User: The only histidine in this site on translation initiation factor IF-1 sits on a strand, near loops bearing proline and leucine. What makes a nanobody suit that surface?

Target: MAKKDGAIEVEGRVVEPLPNAMFRIELENGHKVLAHISGKMRQHYIRILPEDRVVVELSPYDLSRGRIVYRYK

Starting nanobody: QVQLQESGGGLVQAGGSLRLSCAASGSTSNILGVGWYRQAPGKQRELLASILNNGTIDYADSVKDRFTISRDNAKNTVYLQINSLKPEDTAVYYCNSLNPSSSRRLVDYWGQGTQVTVSS

Model: All structures and outcomes here are computed, with no experiment behind them. Numbering runs sequentially along each chain, not by an antibody scheme. The nanobody's framework meets the target's His31, CDR1 and CDR2 meet the loop from Pro60 to Ser64, and CDR3 reaches Ile8 and Val10. Each mutant is compared with the template, the best design so far.

User: What does L32G do in CDR1?

Model: The calculation favors it, so it becomes the template. Leucine lies against the target's Pro60 and Leu63, whereas glycine only grazes Leu63. The binder's Pro100 now reaches target Ile8 and Pro60, suggesting that removing bulk lets CDR3 settle in.

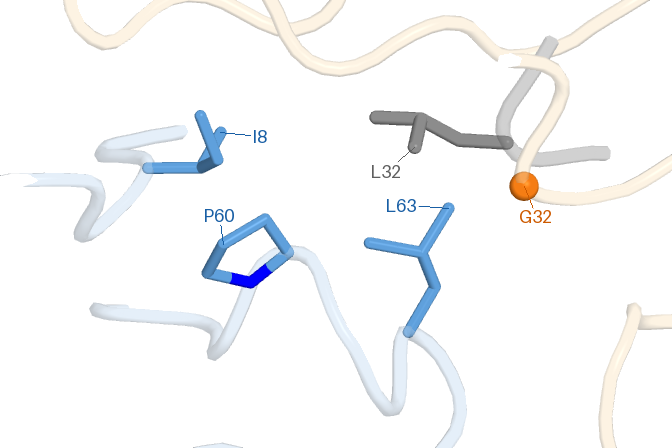
L32G beside target Ile8, Pro60 and Leu63, with the old side chain gray, the new one orange and target residues blue. Throughout, dashed lines are the polar contacts of just the one model drawn; the description keeps to bonds found in a majority of the models.

User: And S50Q in CDR2?

Model: This mutant is disfavored. Serine just brushes the target's His31, while glutamine hydrogen-bonds to His31 and the Lys32 backbone. However, binder Asn54 loses its bond to target Asp62, and binder Arg104 its links to Glu9. The longer side chain may shift the whole nanobody.

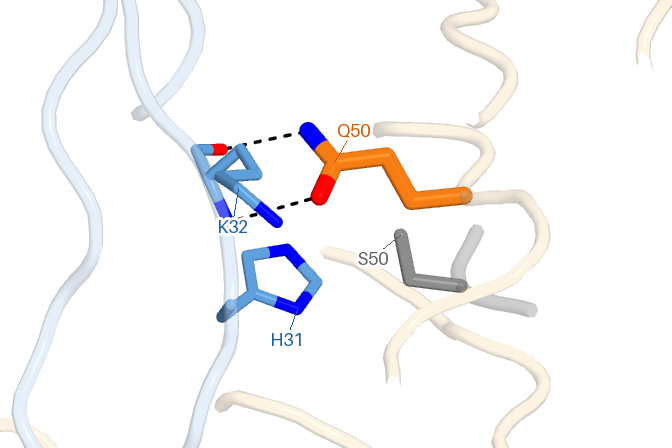
S50Q with target His31 and Lys32.

User: What about L52F with T56V, both in CDR2?

Model: The pair is favored and carried forward. Position 52 still rests on the target's Leu63 and Ser64, and position 56 on Ser64. A broad ring and a methyl replacing a hydroxyl may cover this loop better, but neither substitution can be credited alone.

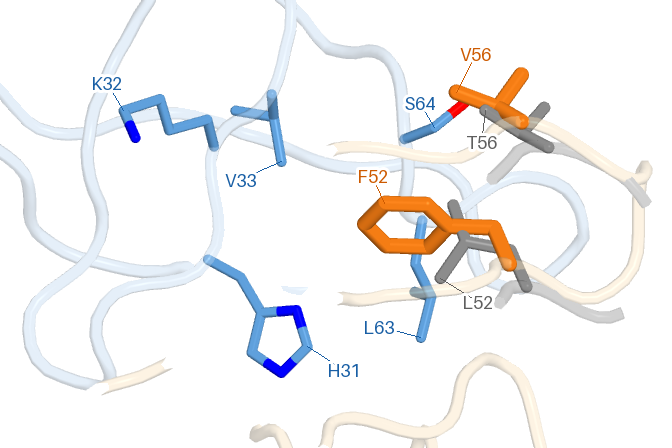
L52F and T56V near target His31, Leu63 and Ser64.

User: How do P100I and R104W fare together in CDR3?

Model: They are disfavored by the calculation. Isoleucine keeps proline's contacts with target Ile8 and Pro60 and adds Leu63. Tryptophan leans on Gly6 and Pro60, but gives up arginine's backbone hydrogen bonds to Lys4, Ala7 and Glu9, a plausible cost.

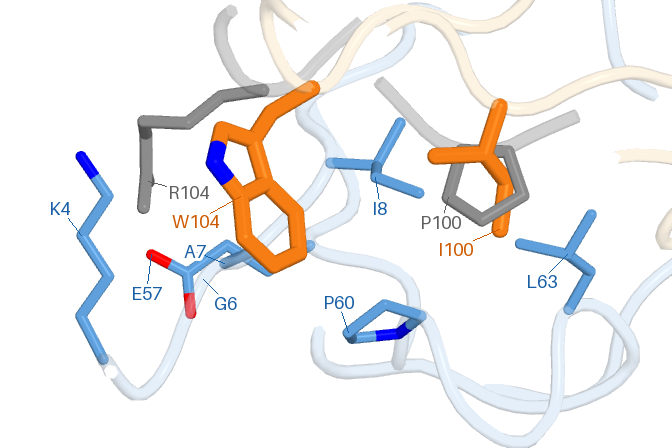
P100I and R104W near target Gly6, Ala7, Ile8, Pro60 and Leu63.

User: And P100I alone?

Model: It is disfavored on this template. Isoleucine again adds the target's Leu63, but binder Arg104 loses its backbone bond to Glu9. Replacing rigid proline may alter how the loop lies.

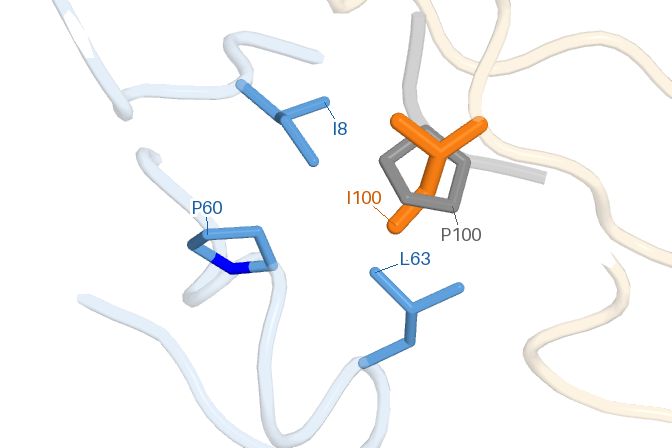
P100I with target Ile8, Pro60 and Leu63.

User: What happens with G32M in CDR1?

Model: The calculation strongly disfavors it. Methionine covers the target's Pro60, Tyr61 and Leu63, far more than glycine does, but binder Pro100 loses Pro60. As with leucine, a large side chain here seems to compete with CDR3.

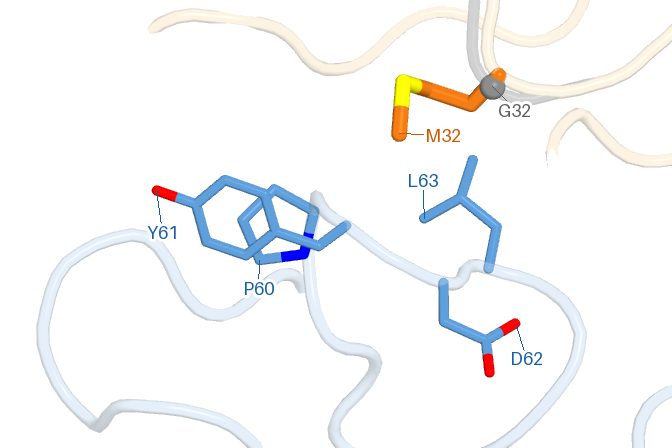
G32M with target Pro60, Tyr61, Asp62 and Leu63.

User: What does R104W do by itself?

Model: It comes out disfavored. Arginine's bonds to the target backbone at Lys4, Ala7 and Glu9 give way to a contact with Gly6 alone. A flexible hydrogen-bond donor probably suits this stretch better than a bulky ring.

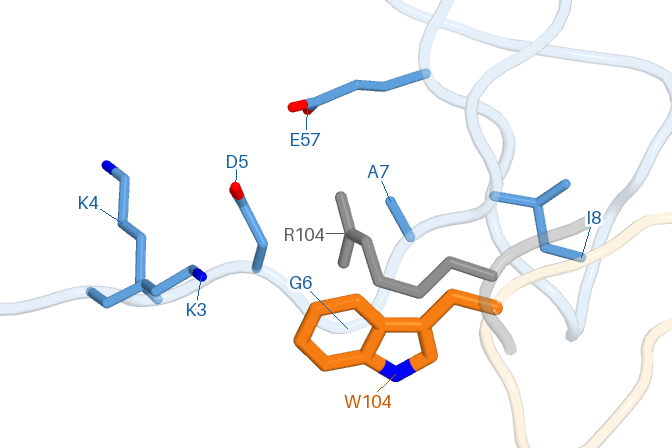
R104W beside the target stretch from Lys3 to Ile8.

User: And S101Y, also in CDR3?

Model: This substitution is disfavored. Serine skims the target's Ile8, and tyrosine finds no lasting partner. Binder Pro100 loses Ile8 and Arg104 its backbone bond to Glu9, so the ring may disturb the loop.

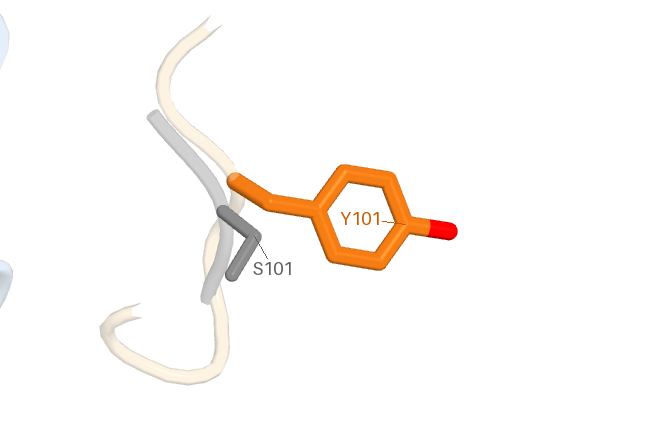
S101Y, with no target residue near enough to draw.

User: What about F52A in CDR2?

Model: It is heavily disfavored, and no reliable bound arrangement emerges. Phenylalanine covers the target's Leu63 and Ser64. A methyl group is presumably too small to replace that nonpolar surface.

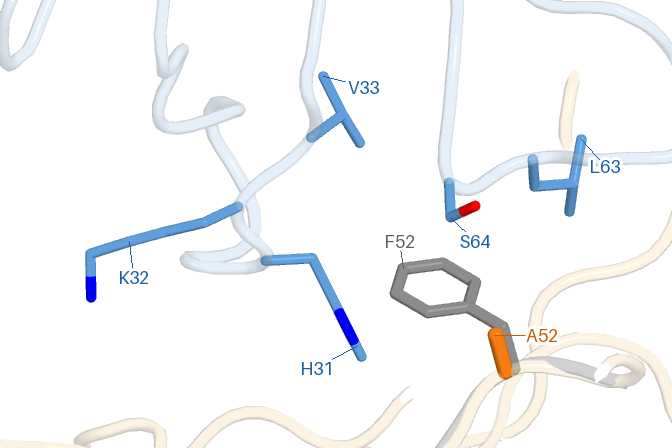
F52A laid onto the template's pose, near target His31, Val33, Leu63 and Ser64.

User: How does N53Y fare next door?

Model: The calculation disfavors it by a wide margin. Asparagine has only a glancing contact with the target's Tyr61, and tyrosine holds none consistently. So small a change in contacts does not explain the drop.

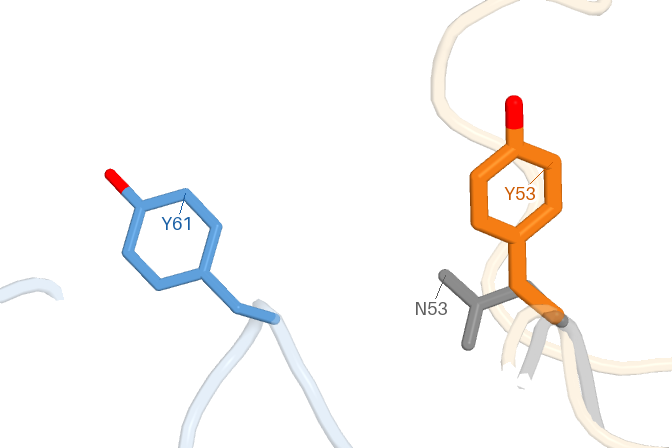
N53Y with target Tyr61.

User: And R104D in CDR3?

Model: That mutant is strongly disfavored. Aspartate touches only the target's Gly6, losing arginine's backbone bonds. Binder Pro100 gains target Leu63, but framework Leu47 loses Gly30. A short acidic side chain cannot donate hydrogen bonds to backbone carbonyls, and nearby Glu9 may repel it.

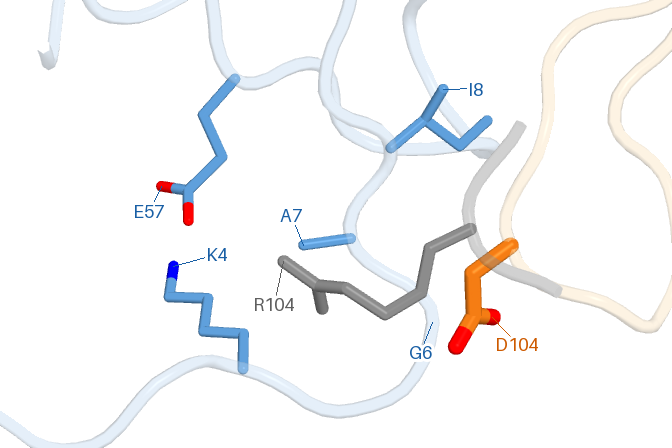
R104D near target Lys4, Gly6, Ala7 and Ile8.

User: What about S50L in CDR2 with R105G in CDR3?

Model: Together they are sharply disfavored, and the model cannot place the nanobody with confidence. In the template, Ser50 sits against the target's His31, and Arg105 grazes Ile8. Leucine might crowd the histidine or glycine might loosen CDR3, but the effects cannot be separated.

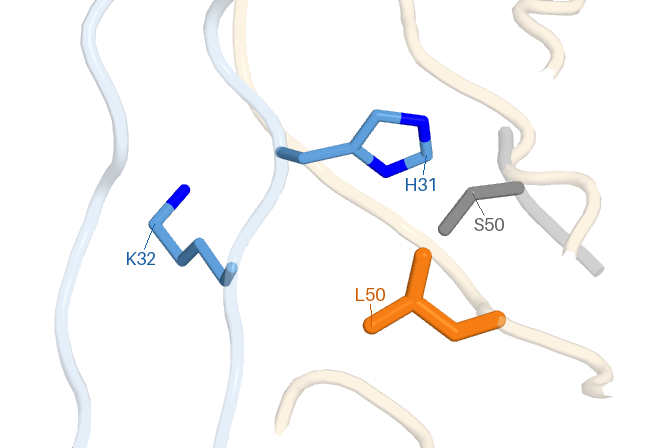
S50L with target His31 and Lys32.

User: What does F52I do?

Model: The calculation disfavors it, though less than alanine. Isoleucine keeps the target's Leu63 and Ser64 and adds His31, while binder Pro100 gains Leu63. Despite those additions, a flat ring appears to fit better than a branched chain.

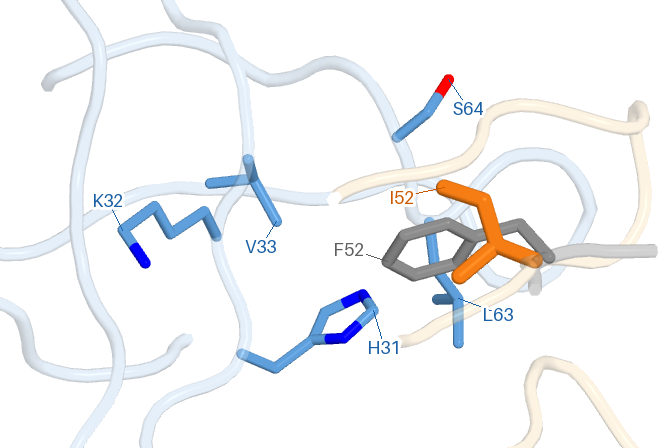
F52I near target His31, Leu63 and Ser64.

User: And G33A in CDR1?

Model: This one is favored and joins the template. Glycine has no persistent contact, whereas alanine lightly touches the target's His31 and Leu63. The methyl may fill a small gap or steady CDR1, even though binder Arg104 loses its backbone bond to Glu9.

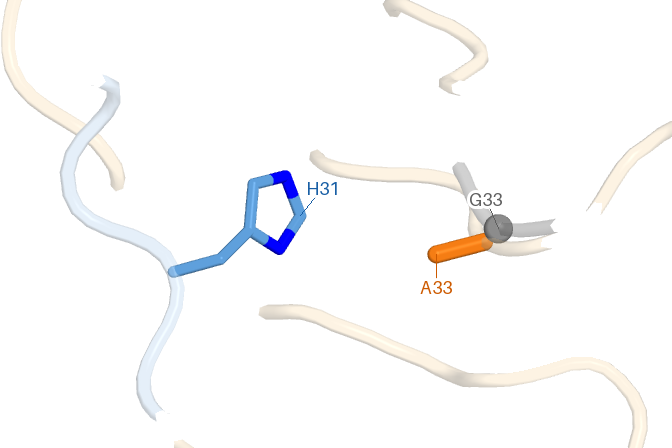
G33A with target His31.

User: How about N54S in CDR2 with P100I in CDR3?

Model: The calculation favors the combination, and both are kept. Asparagine bonds to the target's Asp62 and Ser64, while serine keeps the Asp62 bond and nestles against that residue. Proline here touches only Pro60, whereas isoleucine spans Ile8, Pro60 and Leu63. Binder Asn53 gains bonds to the Pro60 and Leu63 backbone, and Arg104 meets Ile8. P100I is disfavored alone on the earlier template, so its value may depend on Ser54 or Ala33.

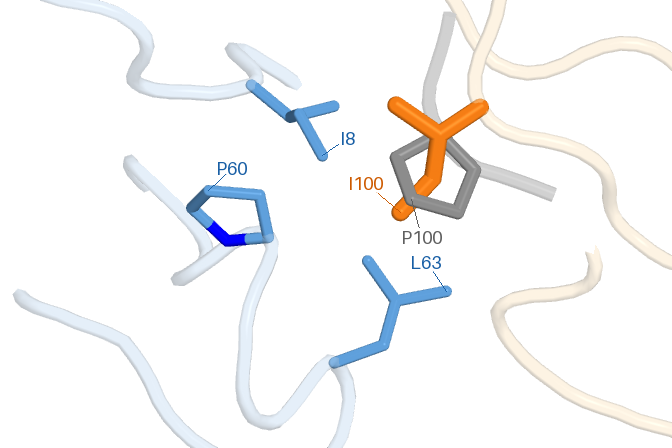
P100I with target Ile8, Pro60 and Leu63.

User: And I100G?

Model: It is disfavored. Glycine gives up the target's Pro60 and Leu63 and hardly reaches Ile8. Binder Arg104 gains an Ala7 backbone bond and a Glu9 salt bridge, but Asn53 loses both backbone bonds and Ser54 its packing against Asp62. Isoleucine's bulk may help seat CDR2 as well.

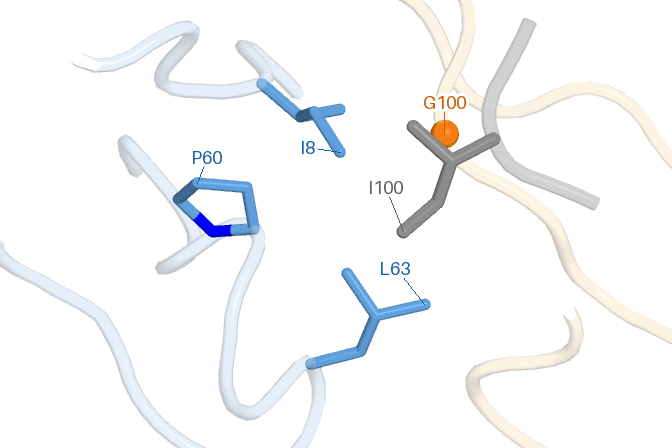
I100G with target Ile8, Pro60 and Leu63.

User: Which design comes out best overall?

Model: The one carrying L32G, G33A, L52F, N54S, T56V and P100I. The calculation favors it greatly over the start, and its interface is confidently predicted.

Final nanobody: QVQLQESGGGLVQAGGSLRLSCAASGSTSNIGAVGWYRQAPGKQRELLASIFNSGVIDYADSVKDRFTISRDNAKNTVYLQINSLKPEDTAVYYCNSLNISSSRRLVDYWGQGTQVTVSS

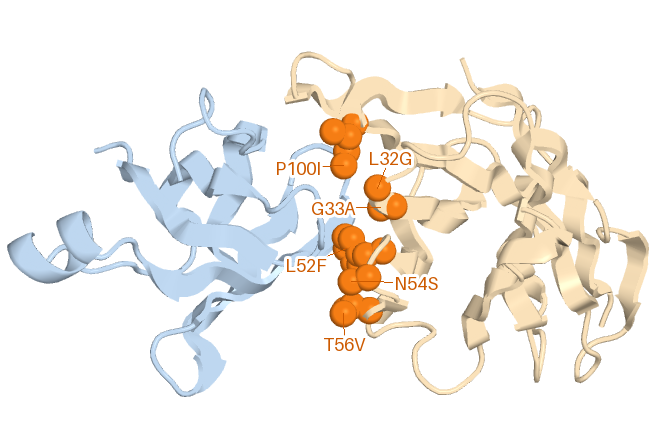
The final complex, with the target pale blue, the binder pale orange and side chains that differ from the start as orange spheres.

User: So what does this target want from a binder?

Model: The predictions favor nonpolar cover over the target's Ile8, Val10, Pro60 and Leu63, supplied by binder Phe52, Leu98, Ile100 and Leu106, with Val56 against Ser64. Position 52 does best with an aromatic ring, and position 100 with isoleucine when Ala33 and Ser54 accompany it.

Around that patch, they favor hydrogen bonds from binder Ser50 to target His31, Ser54 to Asp62, and Tyr37, Asn53 and Arg104 to the target backbone. Framework Leu47 also rests on Gly30 and His31.

They favor keeping binder positions 32, 33 and 50 small, and avoiding tyrosine at 53 or 101, tryptophan or aspartate at 104, and a trimmed side chain at 52 or 100. Extra contacts from one residue often fail to help when others lose theirs.